# Reviewing a minibinder against a DUF4248 domain-containing protein

The target is a bacterial DUF4248 domain-containing protein.

Target sequence: MEMRTYTKSELARLYFPMLDADLAMRKLRRWIKQNPALDEALSLCHVSKNADFYSRKQVSLIVEYFDEP

Starting binder: GLSPDEVERRALRLMREARRDPDALVELYVVIETGGLPIKQFVRLERLAQRVYAEVLARVDEEERRAYRRAERAATVGLDEGLSLEEMVARARR

All structures and binding outcomes here are predictions from modeled complexes, not measurements.

## V43→K + V77→I

Binder V43 rests against target W31 and F66, and binder V77 against target R26. If we introduce V43→K + V77→I, we see far looser predicted binding, so the starting design remains the baseline.

K43 keeps the F66 contact and hydrogen-bonds to the target backbone at F66 and E68, but leaves W31. I77 adds target L23. Elsewhere, binder Y29 and E33 lose their hold on target K27. These losses may matter, though neither substitution can be singled out.

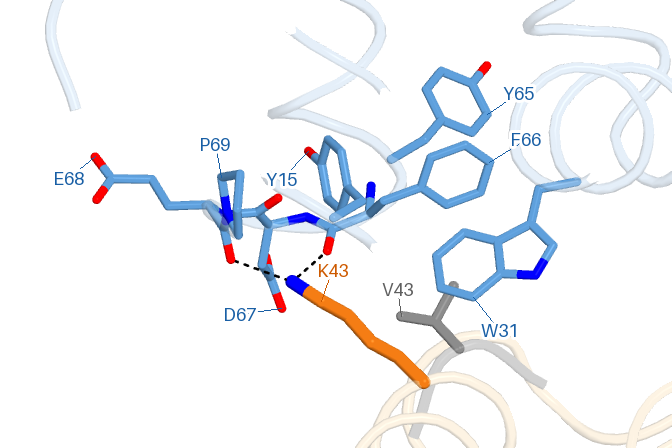
V43→K near target W31, F66 and E68, with the old side chain gray, the new one orange and target residues blue. Here and below, any dashes link polar atoms that lie close in one sampled model; the discussion ignores those that don't recur across predictions.

## E72→M

Binder E72, in helix 4, touches target L19 and forms a salt bridge with K27. Benchmarked against the baseline, the E72→M mutant ranks higher for predicted binding and becomes the new baseline.

M72 keeps only the L19 contact. A nonpolar side chain probably suits that leucine better than a carboxylate does, and K27 still has acidic partners in binder E33 and E46.

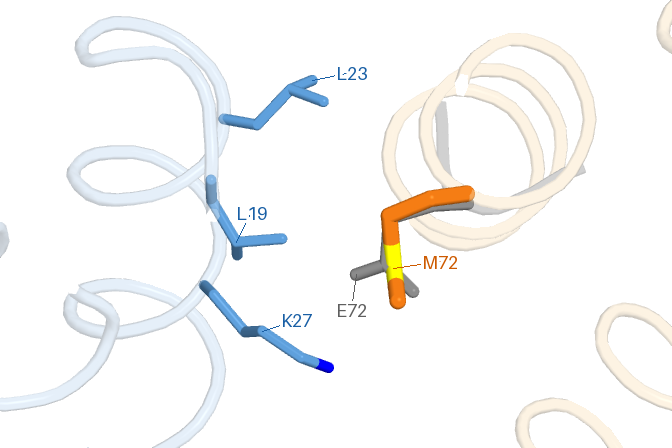
E72→M beside target L19, L23 and K27.

## F42→L

Binder F42 lies against target W31 and Q34. Following F42→L, the binder is predicted to bind about as strongly as before, and the baseline stands.

L42 only grazes W31, while binder E33 gains a hydrogen bond to that tryptophan. The phenyl ring appears dispensable, perhaps because neighbors compensate.

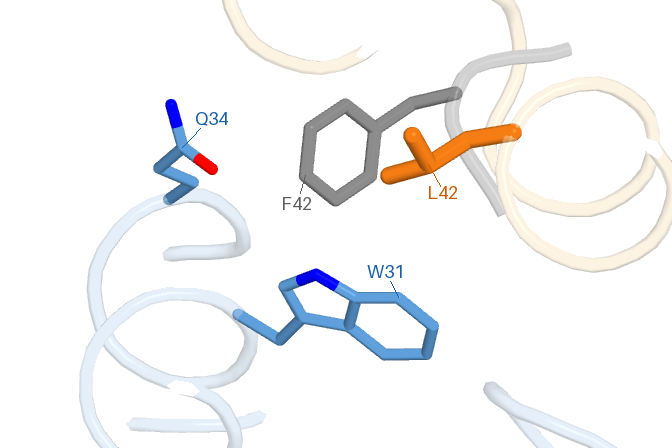
F42→L beside target W31 and Q34.

## D80→S

Binder D80 forms a salt bridge with target R26. The predicted outcome of D80→S for target engagement is essentially no change, so D80 stays.

S80 merely brushes target R26 and R30. The lost charge pair may be worth little because water competes for it.

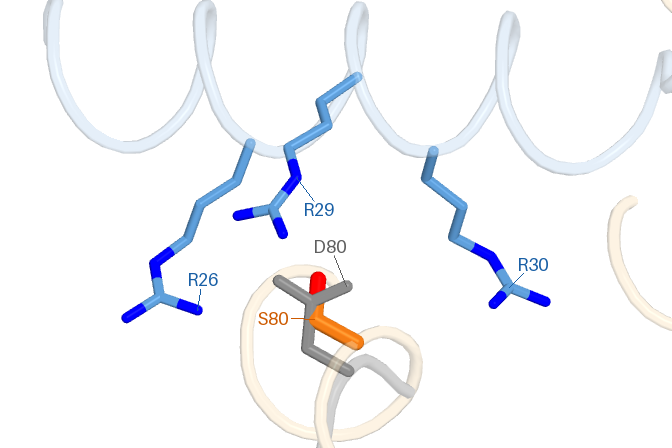
D80→S near target R26, R29 and R30.

## V77→I

Here V77→I comes alone, at the binder position touching target R26. This mutant is expected to bind about as strongly as the baseline and is not kept.

I77 again reaches target L23, without evident benefit. Its neutrality casts suspicion on K43, or on the combination, in the first mutant, although the baseline has since changed.

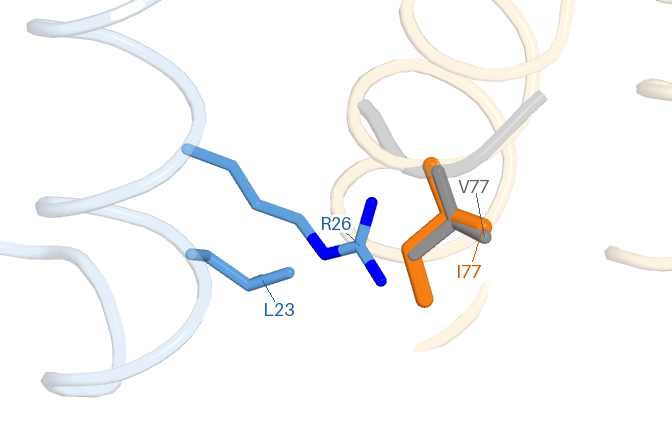
V77→I beside target L23 and R26.

## A54→P

Binder A54, in helix 3, contacts target M18. With A54→P, we see far looser predicted binding, and alanine stays.

The mutant cannot be placed reliably on the target. Proline lacks the amide hydrogen needed for helical hydrogen bonding, so it probably distorts a helix that supplies much of the interface.

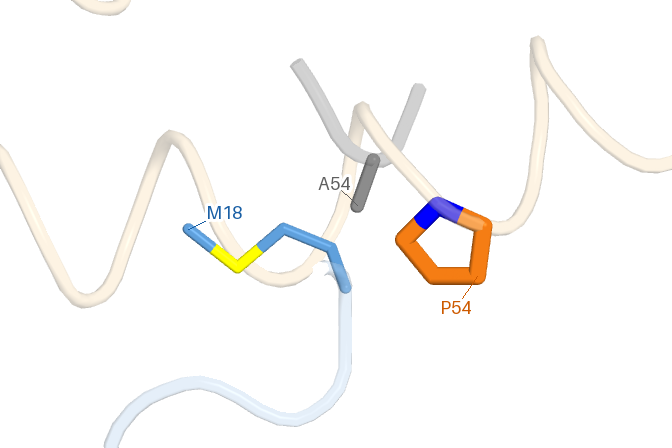
A54→P beside target M18.

## V56→I

Binder V56, also in helix 3, makes no consistent contact with the target. Against the baseline, V56→I ranks about equally for predicted binding and is set aside.

I56 does not engage the target either, so its extra carbon presumably has nothing to offer the interface.

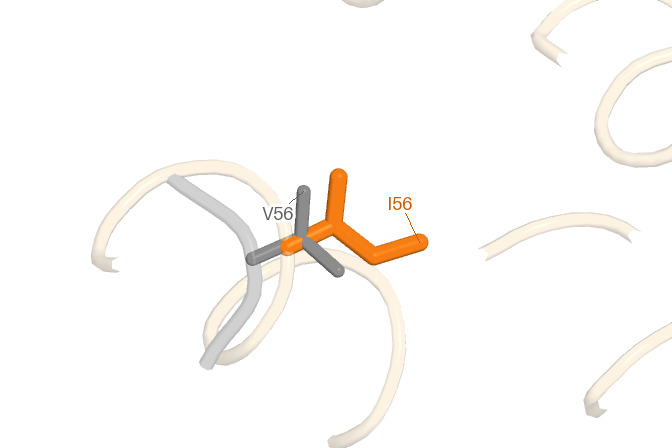
V56→I, with no target residue close enough to be drawn.

## K40→M + L57→V

In the baseline, binder K40 only skims target E64, Y65 and D67, and binder L57 skims M18. After K40→M + L57→V, modeled binding is about as strong as before, and neither is retained.

M40 has no lasting target contact, and V57 remains marginal at M18. Both positions seem peripheral in this design.

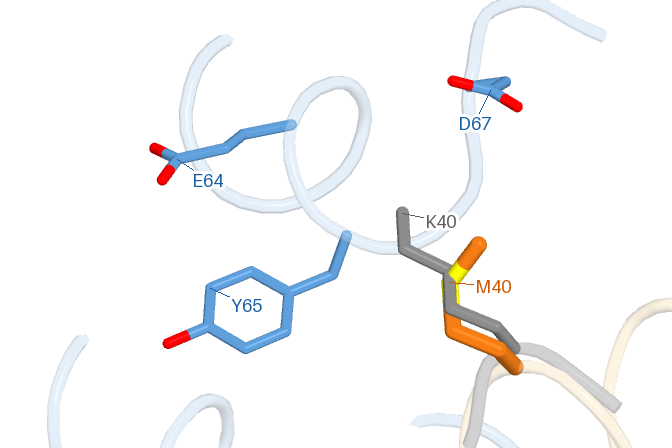
K40→M near target E64, Y65 and D67.

## I39→Q

Binder I39 sits against target N35 in the baseline. The computed outcome of I39→Q is no real change in engagement, so isoleucine stays.

Q39 keeps that contact and adds a hydrogen bond to N35. The bond may simply replace ones that both amides would otherwise make with water.

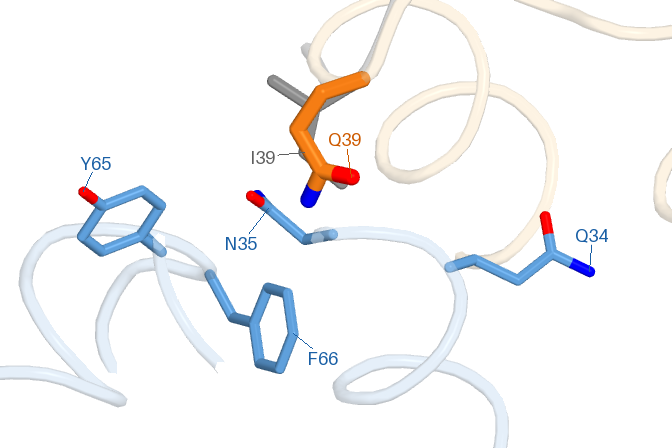
I39→Q among target Q34, N35, Y65 and F66.

## I39→L

Binder I39, still against target N35, now becomes leucine. This mutant is predicted to bind more strongly than the baseline and replaces it.

L39 trades N35 for target Y65 and F66, while binder V43 loses contact with W31. Leucine branches farther from the backbone than isoleucine, which likely fits these aromatic rings better and buries nonpolar surface in a way glutamine does not.

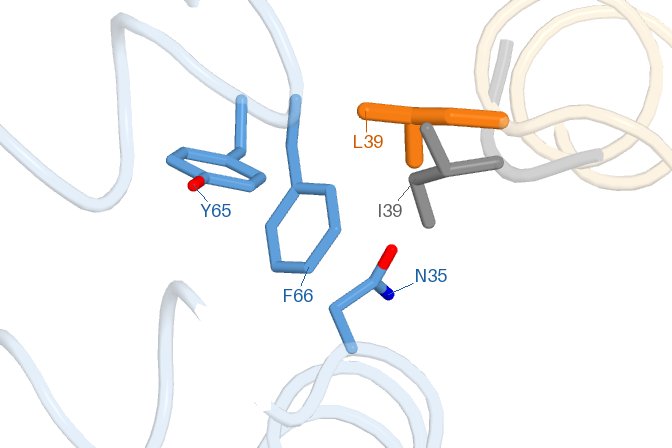
I39→L beside target N35, Y65 and F66.

## E46→V + R47→V

Binder E46 pairs with target K27 and leans on W31, while binder R47 hydrogen-bonds to the target backbone at F66 and E68. If we introduce E46→V + R47→V, predicted binding loosens, and the baseline is unchanged.

V46 retains only W31, and V47 has no persistent contact. Losing these polar interactions is the likely cost, but it cannot be divided between the two substitutions.

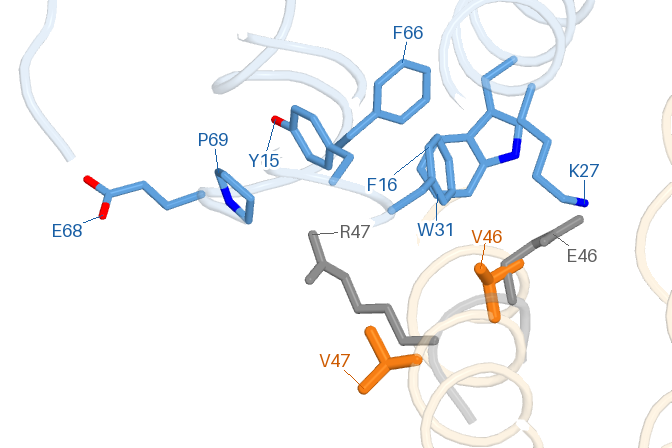
E46→V + R47→V near target K27, W31, F66 and E68.

## V43→K + T76→I

Binder V43 now touches only target F66, and binder T76 lies against target L23 and R26. Compared with the baseline, V43→K + T76→I ranks higher for predicted binding, and both are carried forward.

K43 keeps F66, hydrogen-bonds to the backbone of target Y65 and forms a salt bridge with D67. Binder R47 also pairs with D67, giving up its backbone bonds. I76 adds target L19, and binder E33 exchanges its K27 salt bridge for a hydrogen bond to W31.

Both charge pairing and nonpolar contact could contribute, and neither substitution is isolated. K43 also belongs to the much weaker-scoring first mutant, where it makes no D67 salt bridge, so its effect may depend on its surroundings.

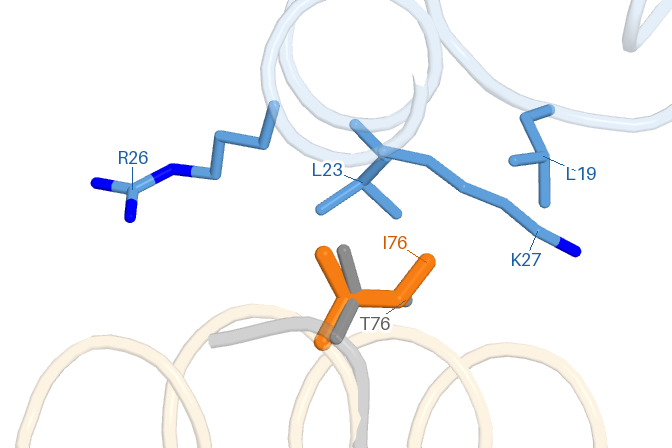
T76→I beside target L19, L23, R26 and K27.

## E33→V + L39→F

Binder E33, in helix 2, contacts target R30 and hydrogen-bonds to W31, with a backbone hydrogen bond to Q34. Binder L39 meets target Y65 and F66. Following E33→V + L39→F, the binder is predicted to bind far more weakly, and both are dropped.

No dependable binding arrangement emerges. Valine cannot make the side-chain hydrogen bond, and phenylalanine might crowd the target's rings, but either explanation is conjecture.

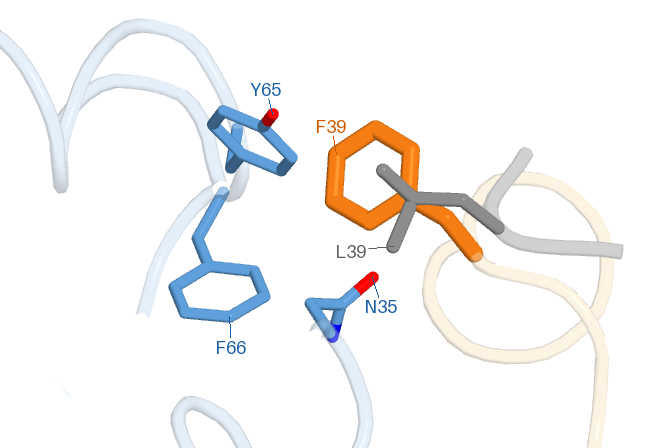
L39→F near target N35, Y65 and F66, with the mutant laid onto the earlier design's pose.

## Y53→F

Binder Y53 rests on target M18. For predicted engagement, Y53→F brings about no change, and tyrosine stays.

F53 preserves the contact, and binder R69 gains a hydrogen bond to the M18 backbone. The tyrosine hydroxyl appears unnecessary.

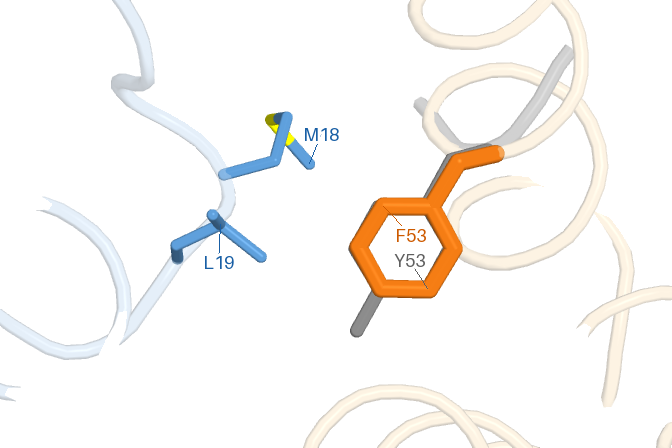
Y53→F beside target M18 and L19.

## E33→F

E33→F alone replaces the binder glutamate that meets target R30, W31 and Q34. This mutant is expected to bind far more weakly than the baseline and is discarded.

Its position on the target is uncertain. Both nonpolar replacements at 33 accompany this result, suggesting that the site needs a hydrogen-bond acceptor, helped by negative charge near target K27 and R30.

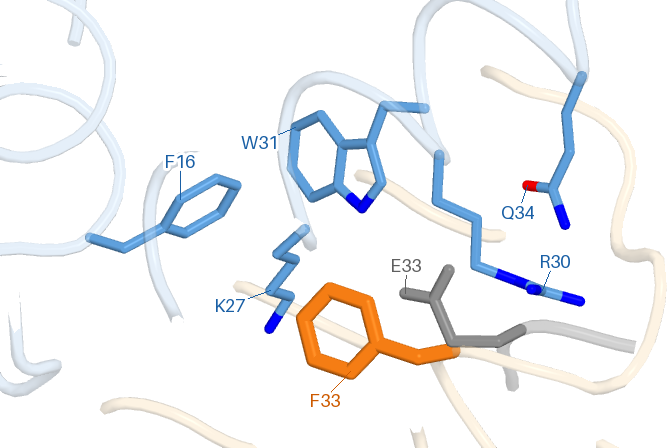
E33→F near target K27, R30, W31 and Q34, with the mutant laid onto the earlier design's pose.

## I76→W + D80→H

Binder I76 contacts target L19, L23 and R26, and binder D80 now pairs with both R26 and R30. With I76→W + D80→H, we see far looser predicted binding, so the baseline holds.

The modeled complex is too uncertain to read contacts from. Since serine is tolerated at 80 in an earlier baseline, tryptophan's bulk is a plausible cause, though histidine may also fit poorly beside the arginines.

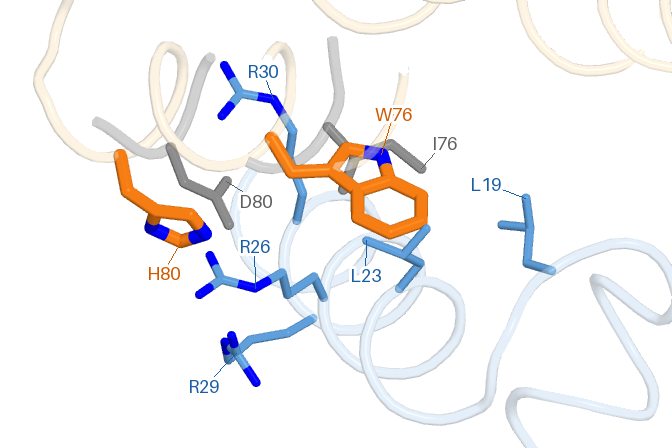
I76→W + D80→H near target L19, L23, R26 and R30, with the mutant laid onto the earlier design's pose.

## E46→I

Binder E46 still pairs with target K27 and touches W31. Benchmarked against the baseline, E46→I ranks far lower for predicted binding and is not adopted.

Like valine, isoleucine keeps W31 but forfeits the salt bridge, and binder D80 also loses its pairing with target R30. The penalty may be larger here because E46 is by now the only acid paired with K27.

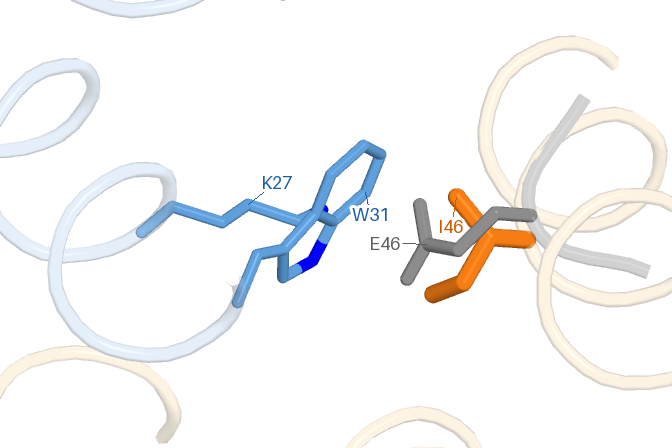
E46→I beside target K27 and W31.

## The resulting design

The best design carries I39→L + V43→K + E72→M + T76→I. Its predicted binding is far better than the starting binder's, and its interface is modeled with confidence.

Final binder: GLSPDEVERRALRLMREARRDPDALVELYVVIETGGLPLKQFKRLERLAQRVYAEVLARVDEEERRAYRRAMRAAIVGLDEGLSLEEMVARARR

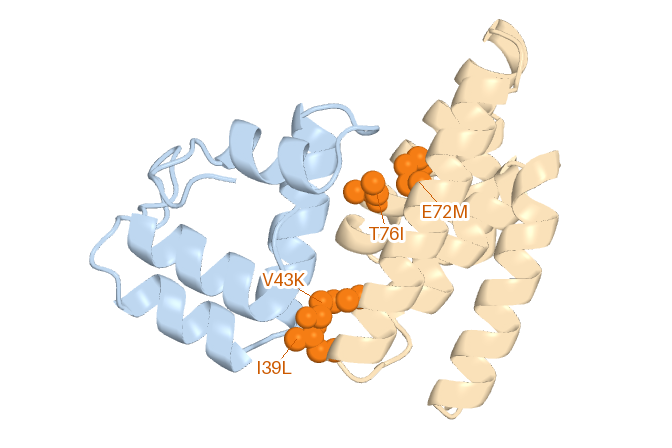
The whole final complex, with the target pale blue, the binder pale orange and side chains that differ from the start as orange spheres.

## What this target wants

The predictions favor nonpolar side chains of moderate size at two patches: binder L39 against target Y65 and F66, and binder M72 and I76 around target L19 and L23. Between these patches, they favor acids at binder 33 and 46, facing target K27, R30 and W31. Binder K43 and R47 complement target D67, although K43 and I76 are favored only as a pair. Binder R73 pairs with target D20 and D22, but its importance is untested.

Binder positions 40, 42, 53, 56, 57, 77 and 80 each tolerate a substitution without predicted gain. The models argue against nonpolar residues at 33 or 46, proline at 54 and, less certainly, a bulky aromatic at 76.